Scientist: The target is a GIY-YIG nuclease family protein from Gammaproteobacteria: MNWHVYIIRASDDSLYTGITTDVERRFQEHQQASSGIKGGRGAKFFYGRQPVDIVYQETGHDRRSASRREAAIKKMSRQQKQRLVLGQNVPGNDVR

The starting binder is a nanobody: QVQLQESGGGLVQAGGSLRLSCAASGSTSSIYAMGWYRQAPGKEREFVAAINNSDYILYRDSVKGRFTISRDNAKNTVYLQMNSLKPEDTAVYYCAAGFAIFVGGETYWGQGTQVTVSS

The predicted pose of the binder on its target:
Amino acid sequence: MNWHVYIIRASDDSLYTGITTDVERRFQEHQQASSGIKGGRGAKFFYGRQPVDIVYQETGHDRRSASRREAAIKKMSRQQKQRLVLGQNVPGNDVR
Amino acid sequence: QVQLQESGGGLVQAGGSLRLSCAASGSTSSIYAMGWYRQAPGKEREFVAAINNSDYILYRDSVKGRFTISRDNAKNTVYLQMNSLKPEDTAVYYCAAGFAIFVGGETYWGQGTQVTVSS
């Protein structure tokens, strides 16, 4: 089964990292959580934030490699995640 | 290998506008993000704006609302519309292209185009 690592931009400009086999379904689950729909499977992160769009994906993972990558990305600072999403390795940028 | 060619720089009075273009050529199918940096004499190169293949856009705070980044996928070209220009926007503007992979893609740079904003 093909696993994806993804990053969602939320309504407060925060970046949420997750893994799934189906990014479209997972995004809809997060939308349900943000709207307060009872019985939804979305992450608690979206209880006070709306998912705006998927800004980054990695395909070709198995579950184990996706989990390791998710953990690594979650340890990144916001600036490091923004650089990942923008495909940039240039040090010393002034992005907030 | 990717080559980046900037154009559209020049001399403009404060409050004026310029539109920069950056055309990518070569092995462009792997480009994940394109953007603009600038460097004024005696200063470090600084981020201005970038856009990725998922249309995620980021601006340096000092240019938000004045600059707009966009791209034309068919031409592998990114644009920077610069409005309400100030003397402090004077710099050489560099196009950058990044290859987005989870192992840290390489960044390619153009030769730069001069933007001079007179007061």
């Amino acid at each position: 089964m093909n696993w994806h690592v993804y990053i969602i931009r939320a309504s407060d400009d925060s970046l949420y990292t997750g893994i799934t086999t189906d990014v479209e379904r997972r995004f809809q689950e997060h939308q349900q959580a943000s709207s307060g729909i009872k019985g939804g499977r979305g992450a608690k992160f979206f209880y006070g934030r709306q998912p705006v769009d998927i800004v980054y994906q990695e395909t070709g993972h198995d579950r184990r490699s996706a989990s390791r990558r998710e953990a690594a990305i979650k340890k990144m600072s916001r600036q490091q995640k923004q650089r990942l999403v923008l495909g940039q390795n240039v040090p010393g940028n002034d992005v907030r | 290998q990717v080559q980046l060619q900037e154009s559209g720089g020049g001399l403009v009075q404060a409050g004026g506008s310029l539109r920069l273009s950056c055309a990518a050529s070569g092995s462009t199918s792997s480009i994940y993000a394109m953007g603009w940096y600038r460097q004024a004499p005696g200063k470090e190169r600084e981020f201005v704006a970038a856009i990725n293949n998922s249309d995620y856009i980021l601006y340096r705070d000092s240019v938000k609302g004045r600059f707009t980044i966009s791209r034309d996928n068919a031409k592998n070209t990114v644009y920077l519309q610069m409005n309400s220009l100030k003397p402090e926007d004077t710099a050489v503007y560099y196009c950058a292209a990044g290859f987005a992979i989870f192992v840290g893609g390489e960044t390619y740079w153009g030769q730069g185009t001069q933007v001079t904003v007179s007061s």

Where does it sit?

Colleague: Numbering each chain sequentially, its CDR1 and CDR2 meet the target's strand at V55 and Y56 and its helix at V85 and L86. CDR3 reaches target E58, H61 and N89, while framework residues lie along the target's Q88 to R96 stretch. Every structure and outcome here is a computer prediction, not a measurement.

Scientist: Would you keep the I51P+Y56W design or drop it?

Colleague: Drop it; predicted binding suffers. In CDR2, I51 only grazes target L86, while binder Y56 rests against target R9, V55, V85 and L86. The variant has no reliable pose. Proline may distort the backbone, or tryptophan may be too bulky, but their effects can't be separated.

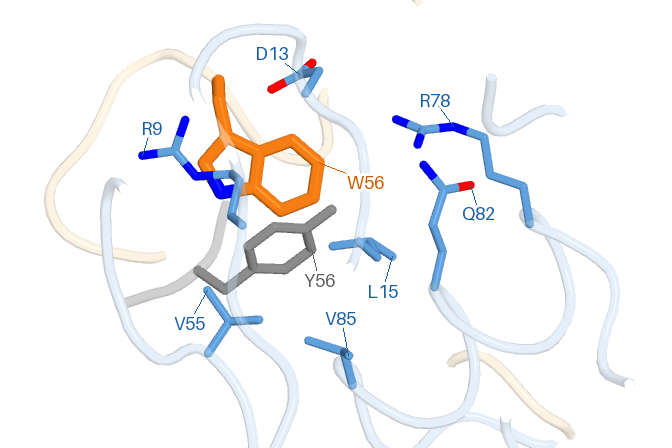
Y56W is overlaid on the earlier pose near target R9, V55 and V85, with the old side chain gray, the new one orange and target residues blue. Throughout, dashed lines are the polar contacts of just the one model drawn; only those that persist from model to model count as bonds in the text.

Scientist: Is the binder worse after A50L than the running best is?

Colleague: Yes, it is predicted to bind worse. A50 in CDR2 already touches target L86, and the leucine version can't be placed with confidence. The gap probably suits a methyl group better.

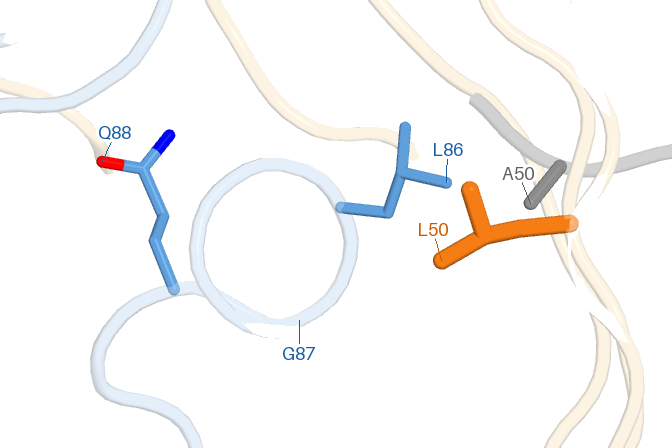
A50L is shown beside target L86, G87 and Q88.

Scientist: I'm tempted to drop Y32N+S54G. Would that mean missing a better binder?

Colleague: No, drop it; computed binding declines. Y32 in CDR1 hydrogen-bonds to the target's V55 backbone and leans on target Y56, while S54 in CDR2 skims target I54 and V55. The new contacts are uncertain, but asparagine lacks tyrosine's reach, and glycine may loosen the loop.

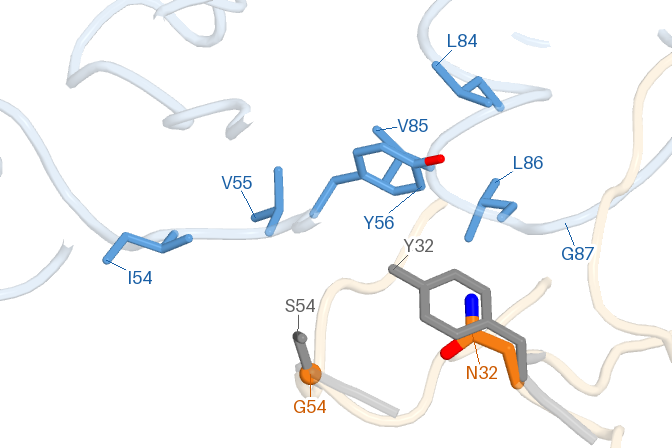
Y32N+S54G is overlaid on the earlier pose near target I54, V55 and Y56.

Scientist: Is N52H+T107S harmful or helpful to the complex?

Colleague: Harmful, the predictions say. N52 in CDR2 hydrogen-bonds to the backbone of target V55 and V85, bridging strand and helix. T107 in CDR3 just brushes target N89 and V90. No dependable pose emerges, though histidine's ring may fit that bridge poorly.

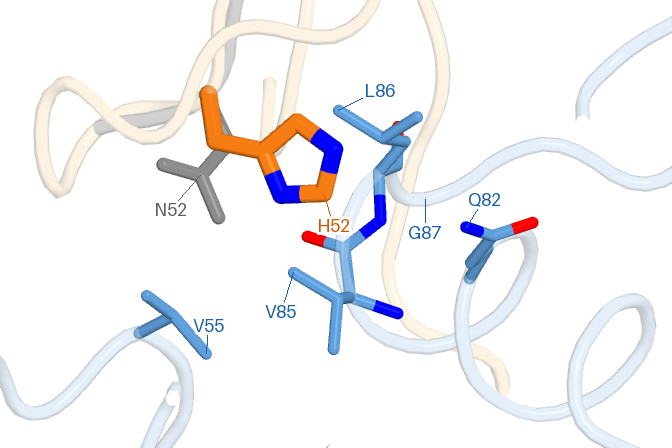
N52H is overlaid on the earlier pose near target V55, V85 and L86.

Scientist: Is A100L+G105S likely to strengthen binding?

Colleague: Yes, predicted binding improves, making this the running best. Both positions are in CDR3. A100 hardly reaches target G87, whereas L100 lies against target Y56. G105 hydrogen-bonds to target N89 through its backbone, and S105 does so through its side chain. Either the hydrophobic contact or the hydroxyl could help.

The pose also shifts. Binder Y32 trades its bond to the target's V55 backbone for bonds to the L84 and G87 backbone, binder T107 bonds to that G87 backbone too, and binder F102 leaves target E58.

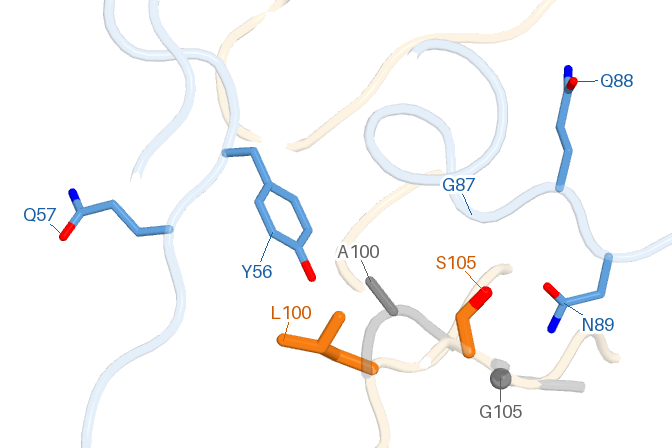
A100L+G105S is shown with target Y56, G87 and N89.

Scientist: Building on that, would you keep S54L+Y56E or drop it?

Colleague: Drop it; modelled binding suffers badly. Binder S54 now bonds to the target's I54 backbone and touches its V55, while binder Y56 adds a hydrogen bond with target Q82 to its packing. The variant's placement is unclear, but leucine has no hydroxyl, and glutamate would bring charge to a largely hydrophobic patch.

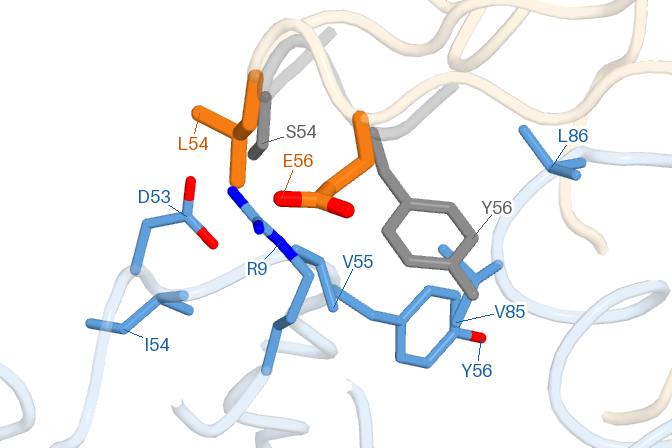
S54L+Y56E is overlaid on the earlier pose near target R9, I54, V55 and L86.

Scientist: Does Y32N+N52S make a worse binder than the running best?

Colleague: Yes, far worse in the prediction, with no trustworthy pose. Between them, binder Y32 and N52 hold the target backbone at V55, L84, V85 and G87. Shorter side chains probably can't span those distances, even though they remain polar.

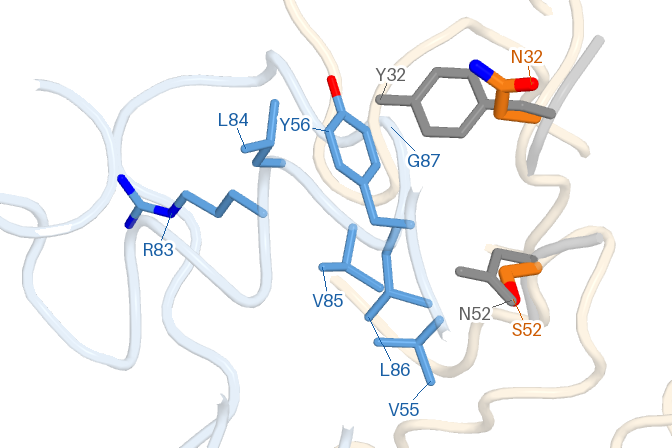
Y32N+N52S is overlaid on the earlier pose near target V55, L84, V85 and G87.

Scientist: Would I miss a better binder by dropping Y59F+G98D from the panel?

Colleague: No, expected binding declines. Y59 in CDR2 has only a glancing contact with target V95, as G98 in CDR3 does with target G87. Without a firm new pose, those contacts explain little. Burying aspartate's charge beside the target's loop might be costly.

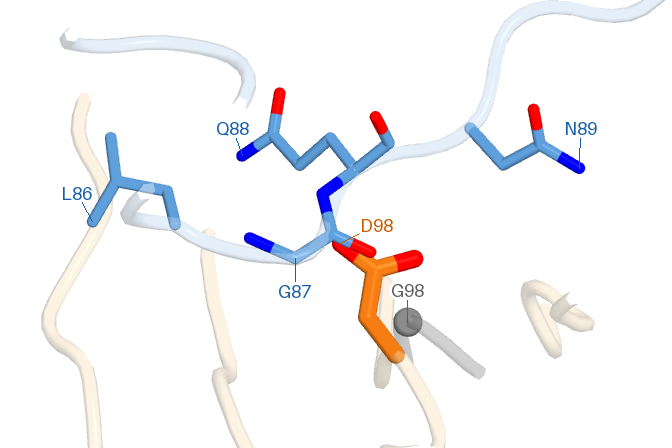
G98D is shown beside target L86, G87, Q88 and N89.

Scientist: Does S105P harm or help the complex?

Colleague: It is predicted to harm it greatly. Binder S105 hydrogen-bonds to target N89, and the proline version finds no convincing pose. Proline removes both the hydroxyl and the backbone NH, and its rigidity may bend CDR3 out of shape.

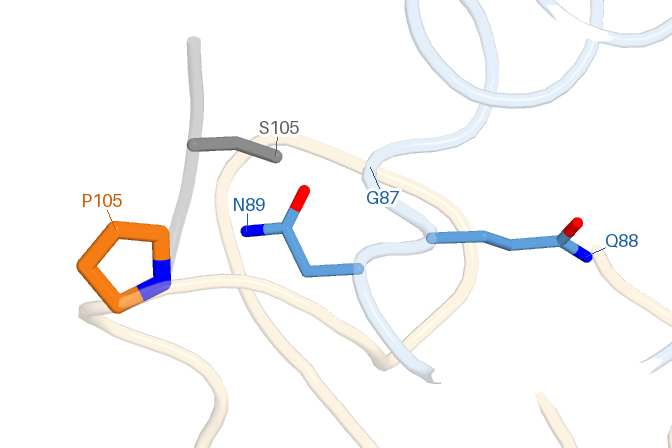
S105P is overlaid on the earlier pose near target G87, Q88 and N89.

Scientist: Is E106Y+T107V likely to strengthen binding?

Colleague: No, it is expected to weaken it. In CDR3, E106 scarcely meets target N89, but T107 bonds to the backbone of target G87 and N89. The new arrangement is unresolved. Valine keeps threonine's shape without its hydroxyl, a plausible cost, although the tyrosine may contribute.

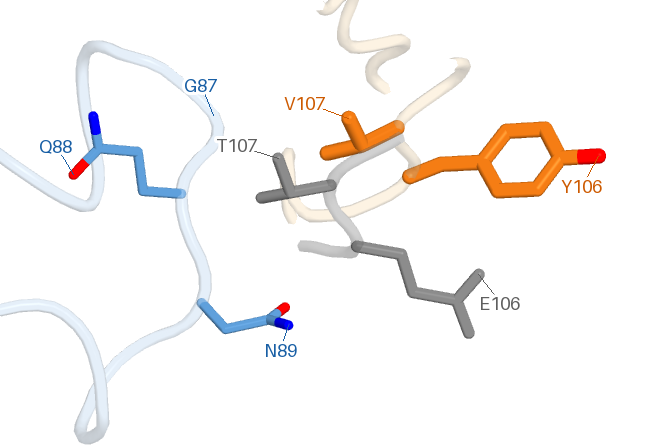
E106Y+T107V is shown with target G87, Q88 and N89.

Scientist: Would you keep or drop Y32H+E106D?

Colleague: Drop it; predicted binding falls sharply. Binder Y32 lies against target Y56 and G87 and bonds to the target's L84 and G87 backbone, while binder E106 is peripheral. With no reliable pose to inspect, I suspect histidine's shorter reach, but can't exclude the aspartate.

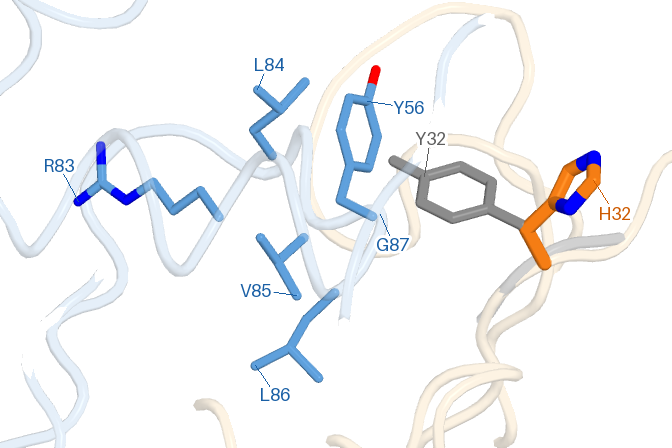
Y32H is overlaid on the earlier pose near target Y56, L84 and G87.

Scientist: Is the N52F design worse than the running best?

Colleague: Yes, its computed binding is much worse, and its pose is uncertain. Phenylalanine can't replace the amide's hydrogen bonds to the backbone of target V55 and V85, and its ring probably crowds that junction.

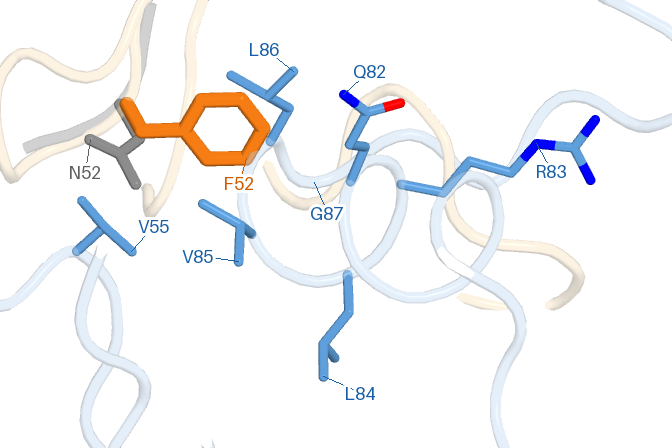
N52F is overlaid on the earlier pose near target V55, V85 and L86.

Scientist: I'm tempted to drop G98A. Would I be missing a better binder?

Colleague: Yes, keep it; it is predicted to bind far better and becomes the running best. Alanine sits against target G87, which glycine only grazes, and binder Y56 gains packing with target Q82. The methyl may fill a gap or steady CDR3. The gain comes despite the loss of binder Y37's contact with target V90, S105's bond to target N89 and T107's bond to target G87.

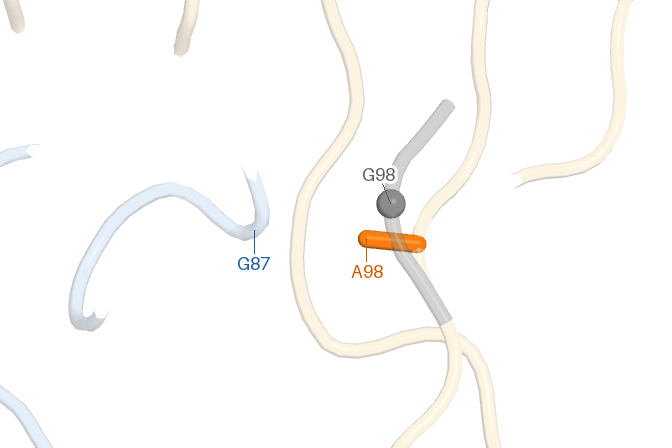
G98A is shown beside target G87.

Scientist: On that background, is Y32S+S54M harmful or helpful?

Colleague: Very harmful to modelled binding. The pose shifts, and binder S32 makes no lasting target contact, losing tyrosine's packing and backbone bonds. Binder M54 touches target I54, V55 and Y56 but gives up serine's bond to the I54 backbone. That extra packing apparently can't cover the losses.

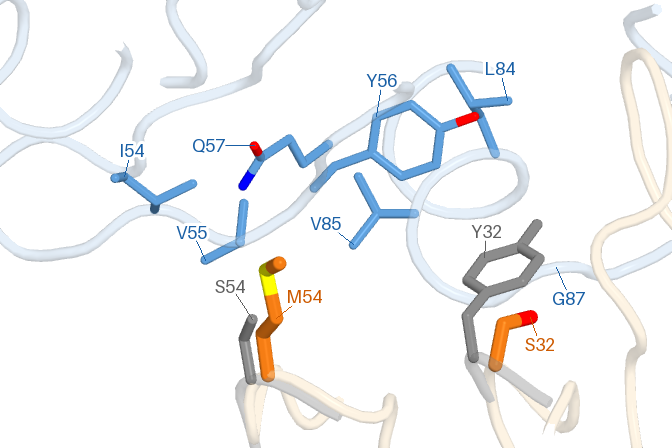
Y32S+S54M is shown with target I54, V55, Y56, L84 and G87.

Scientist: Is N52S alone likely to strengthen binding?

Colleague: No, it is predicted to weaken it greatly, leaving no clear pose. Serine can form hydrogen bonds, but is probably too short to bridge the backbone of target V55 and V85 as asparagine does.

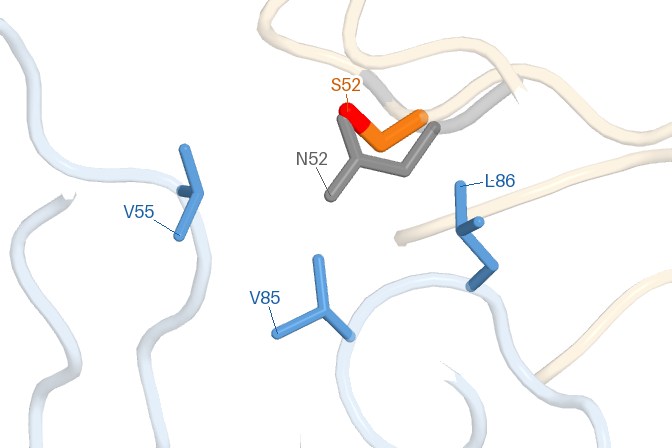
N52S is shown with target V55, V85 and L86.

Scientist: And N52L, keep it or drop it?

Colleague: Drop it; expected binding suffers severely, again without a settled pose. Leucine is close to asparagine in size, but its side chain can't hydrogen-bond to target V55 or V85. That suggests the position needs the amide's chemistry as well as its shape.

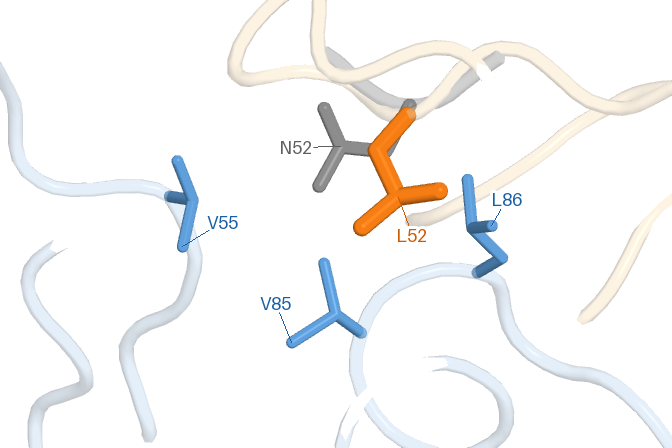
N52L is overlaid on the earlier pose near target V55, V85 and L86.

Scientist: Is the binder worse after A98I+V103P than the running best is?

Colleague: No, it is predicted to bind better, so both substitutions carry forward. In CDR3, I98 keeps alanine's contact with target G87, and P103 lightly touches target N93, where valine has no stable contact. The pose shifts: binder Y32 leaves target Y56 to lie against V85, and its bonds move from the target's L84 and G87 backbone to V55 and V85. Isoleucine may fill space better, or proline may stiffen the loop usefully; neither can take sole credit.

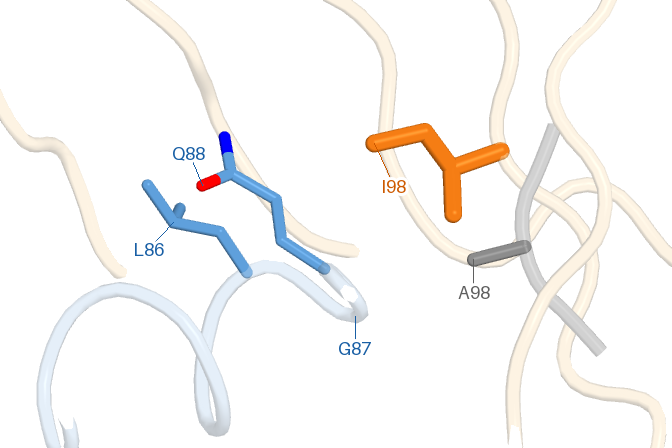
A98I is shown beside target L86, G87 and Q88.

Scientist: Is S54I+Y56N likely to strengthen binding?

Colleague: No, computed binding is far weaker. Binder S54 touches target V55, and binder Y56 covers target R9, L15, V55, V85 and L86 while bonding to Q82. The variant can't be placed reliably. Asparagine probably can't cover that surface, and isoleucine may crowd the strand.

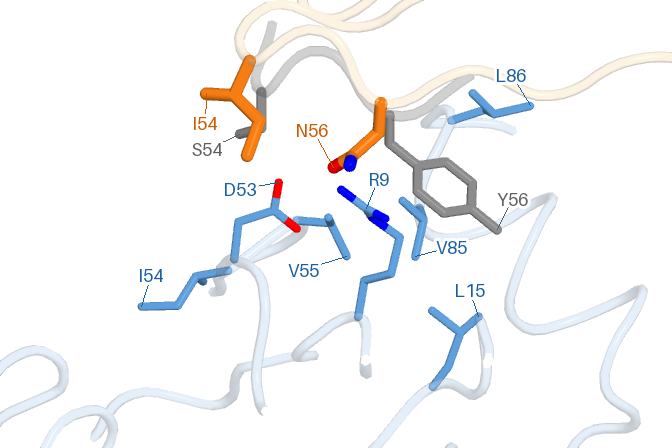
S54I+Y56N is overlaid on the earlier pose near target R9, L15, V55 and L86.

Scientist: Which design comes out best overall?

Colleague: The one carrying G98I+A100L+V103P+G105S relative to the start. It has a confidently modelled interface and is predicted to bind far better than the starting nanobody: QVQLQESGGGLVQAGGSLRLSCAASGSTSSIYAMGWYRQAPGKEREFVAAINNSDYILYRDSVKGRFTISRDNAKNTVYLQMNSLKPEDTAVYYCAAIFLIFPGSETYWGQGTQVTVSS

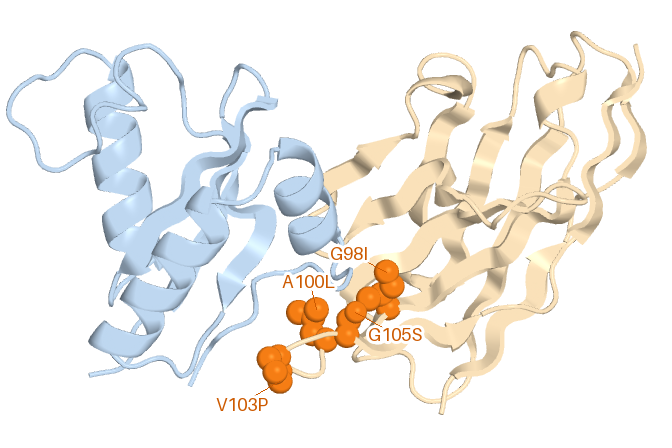
The whole final complex is shown with the target pale blue, the binder pale orange and the side chains that differ from the start as orange spheres.

Scientist: So what does this target want from a binder?

Colleague: The predictions favor hydrogen bonds to its exposed backbone, surrounded by close packing. The clearest case is binder N52, bridging target V55 and V85, where serine, leucine and phenylalanine each fare far worse. They also favor tyrosine at binder 32, reaching the same backbone, and at binder 56, covering the patch around target V55 and L86, though those tyrosines are only ever replaced alongside another substitution. Binder F47, A50 and L58 surround target L86, and binder Y37 bonds to target Q88.

In CDR3, they favor a nonpolar side chain at 98 against target G87: alanine helps alone, and isoleucine helps further when paired with P103. L100 and S105 are favored as a pair, with the serine bonding to target G87 and N89 in the best design.

On the binder, the predictions argue against leucine at 50 and proline at 105. Less certainly, since the evidence comes from paired substitutions, they also argue against aspartate at 98 and against replacing S54 or T107.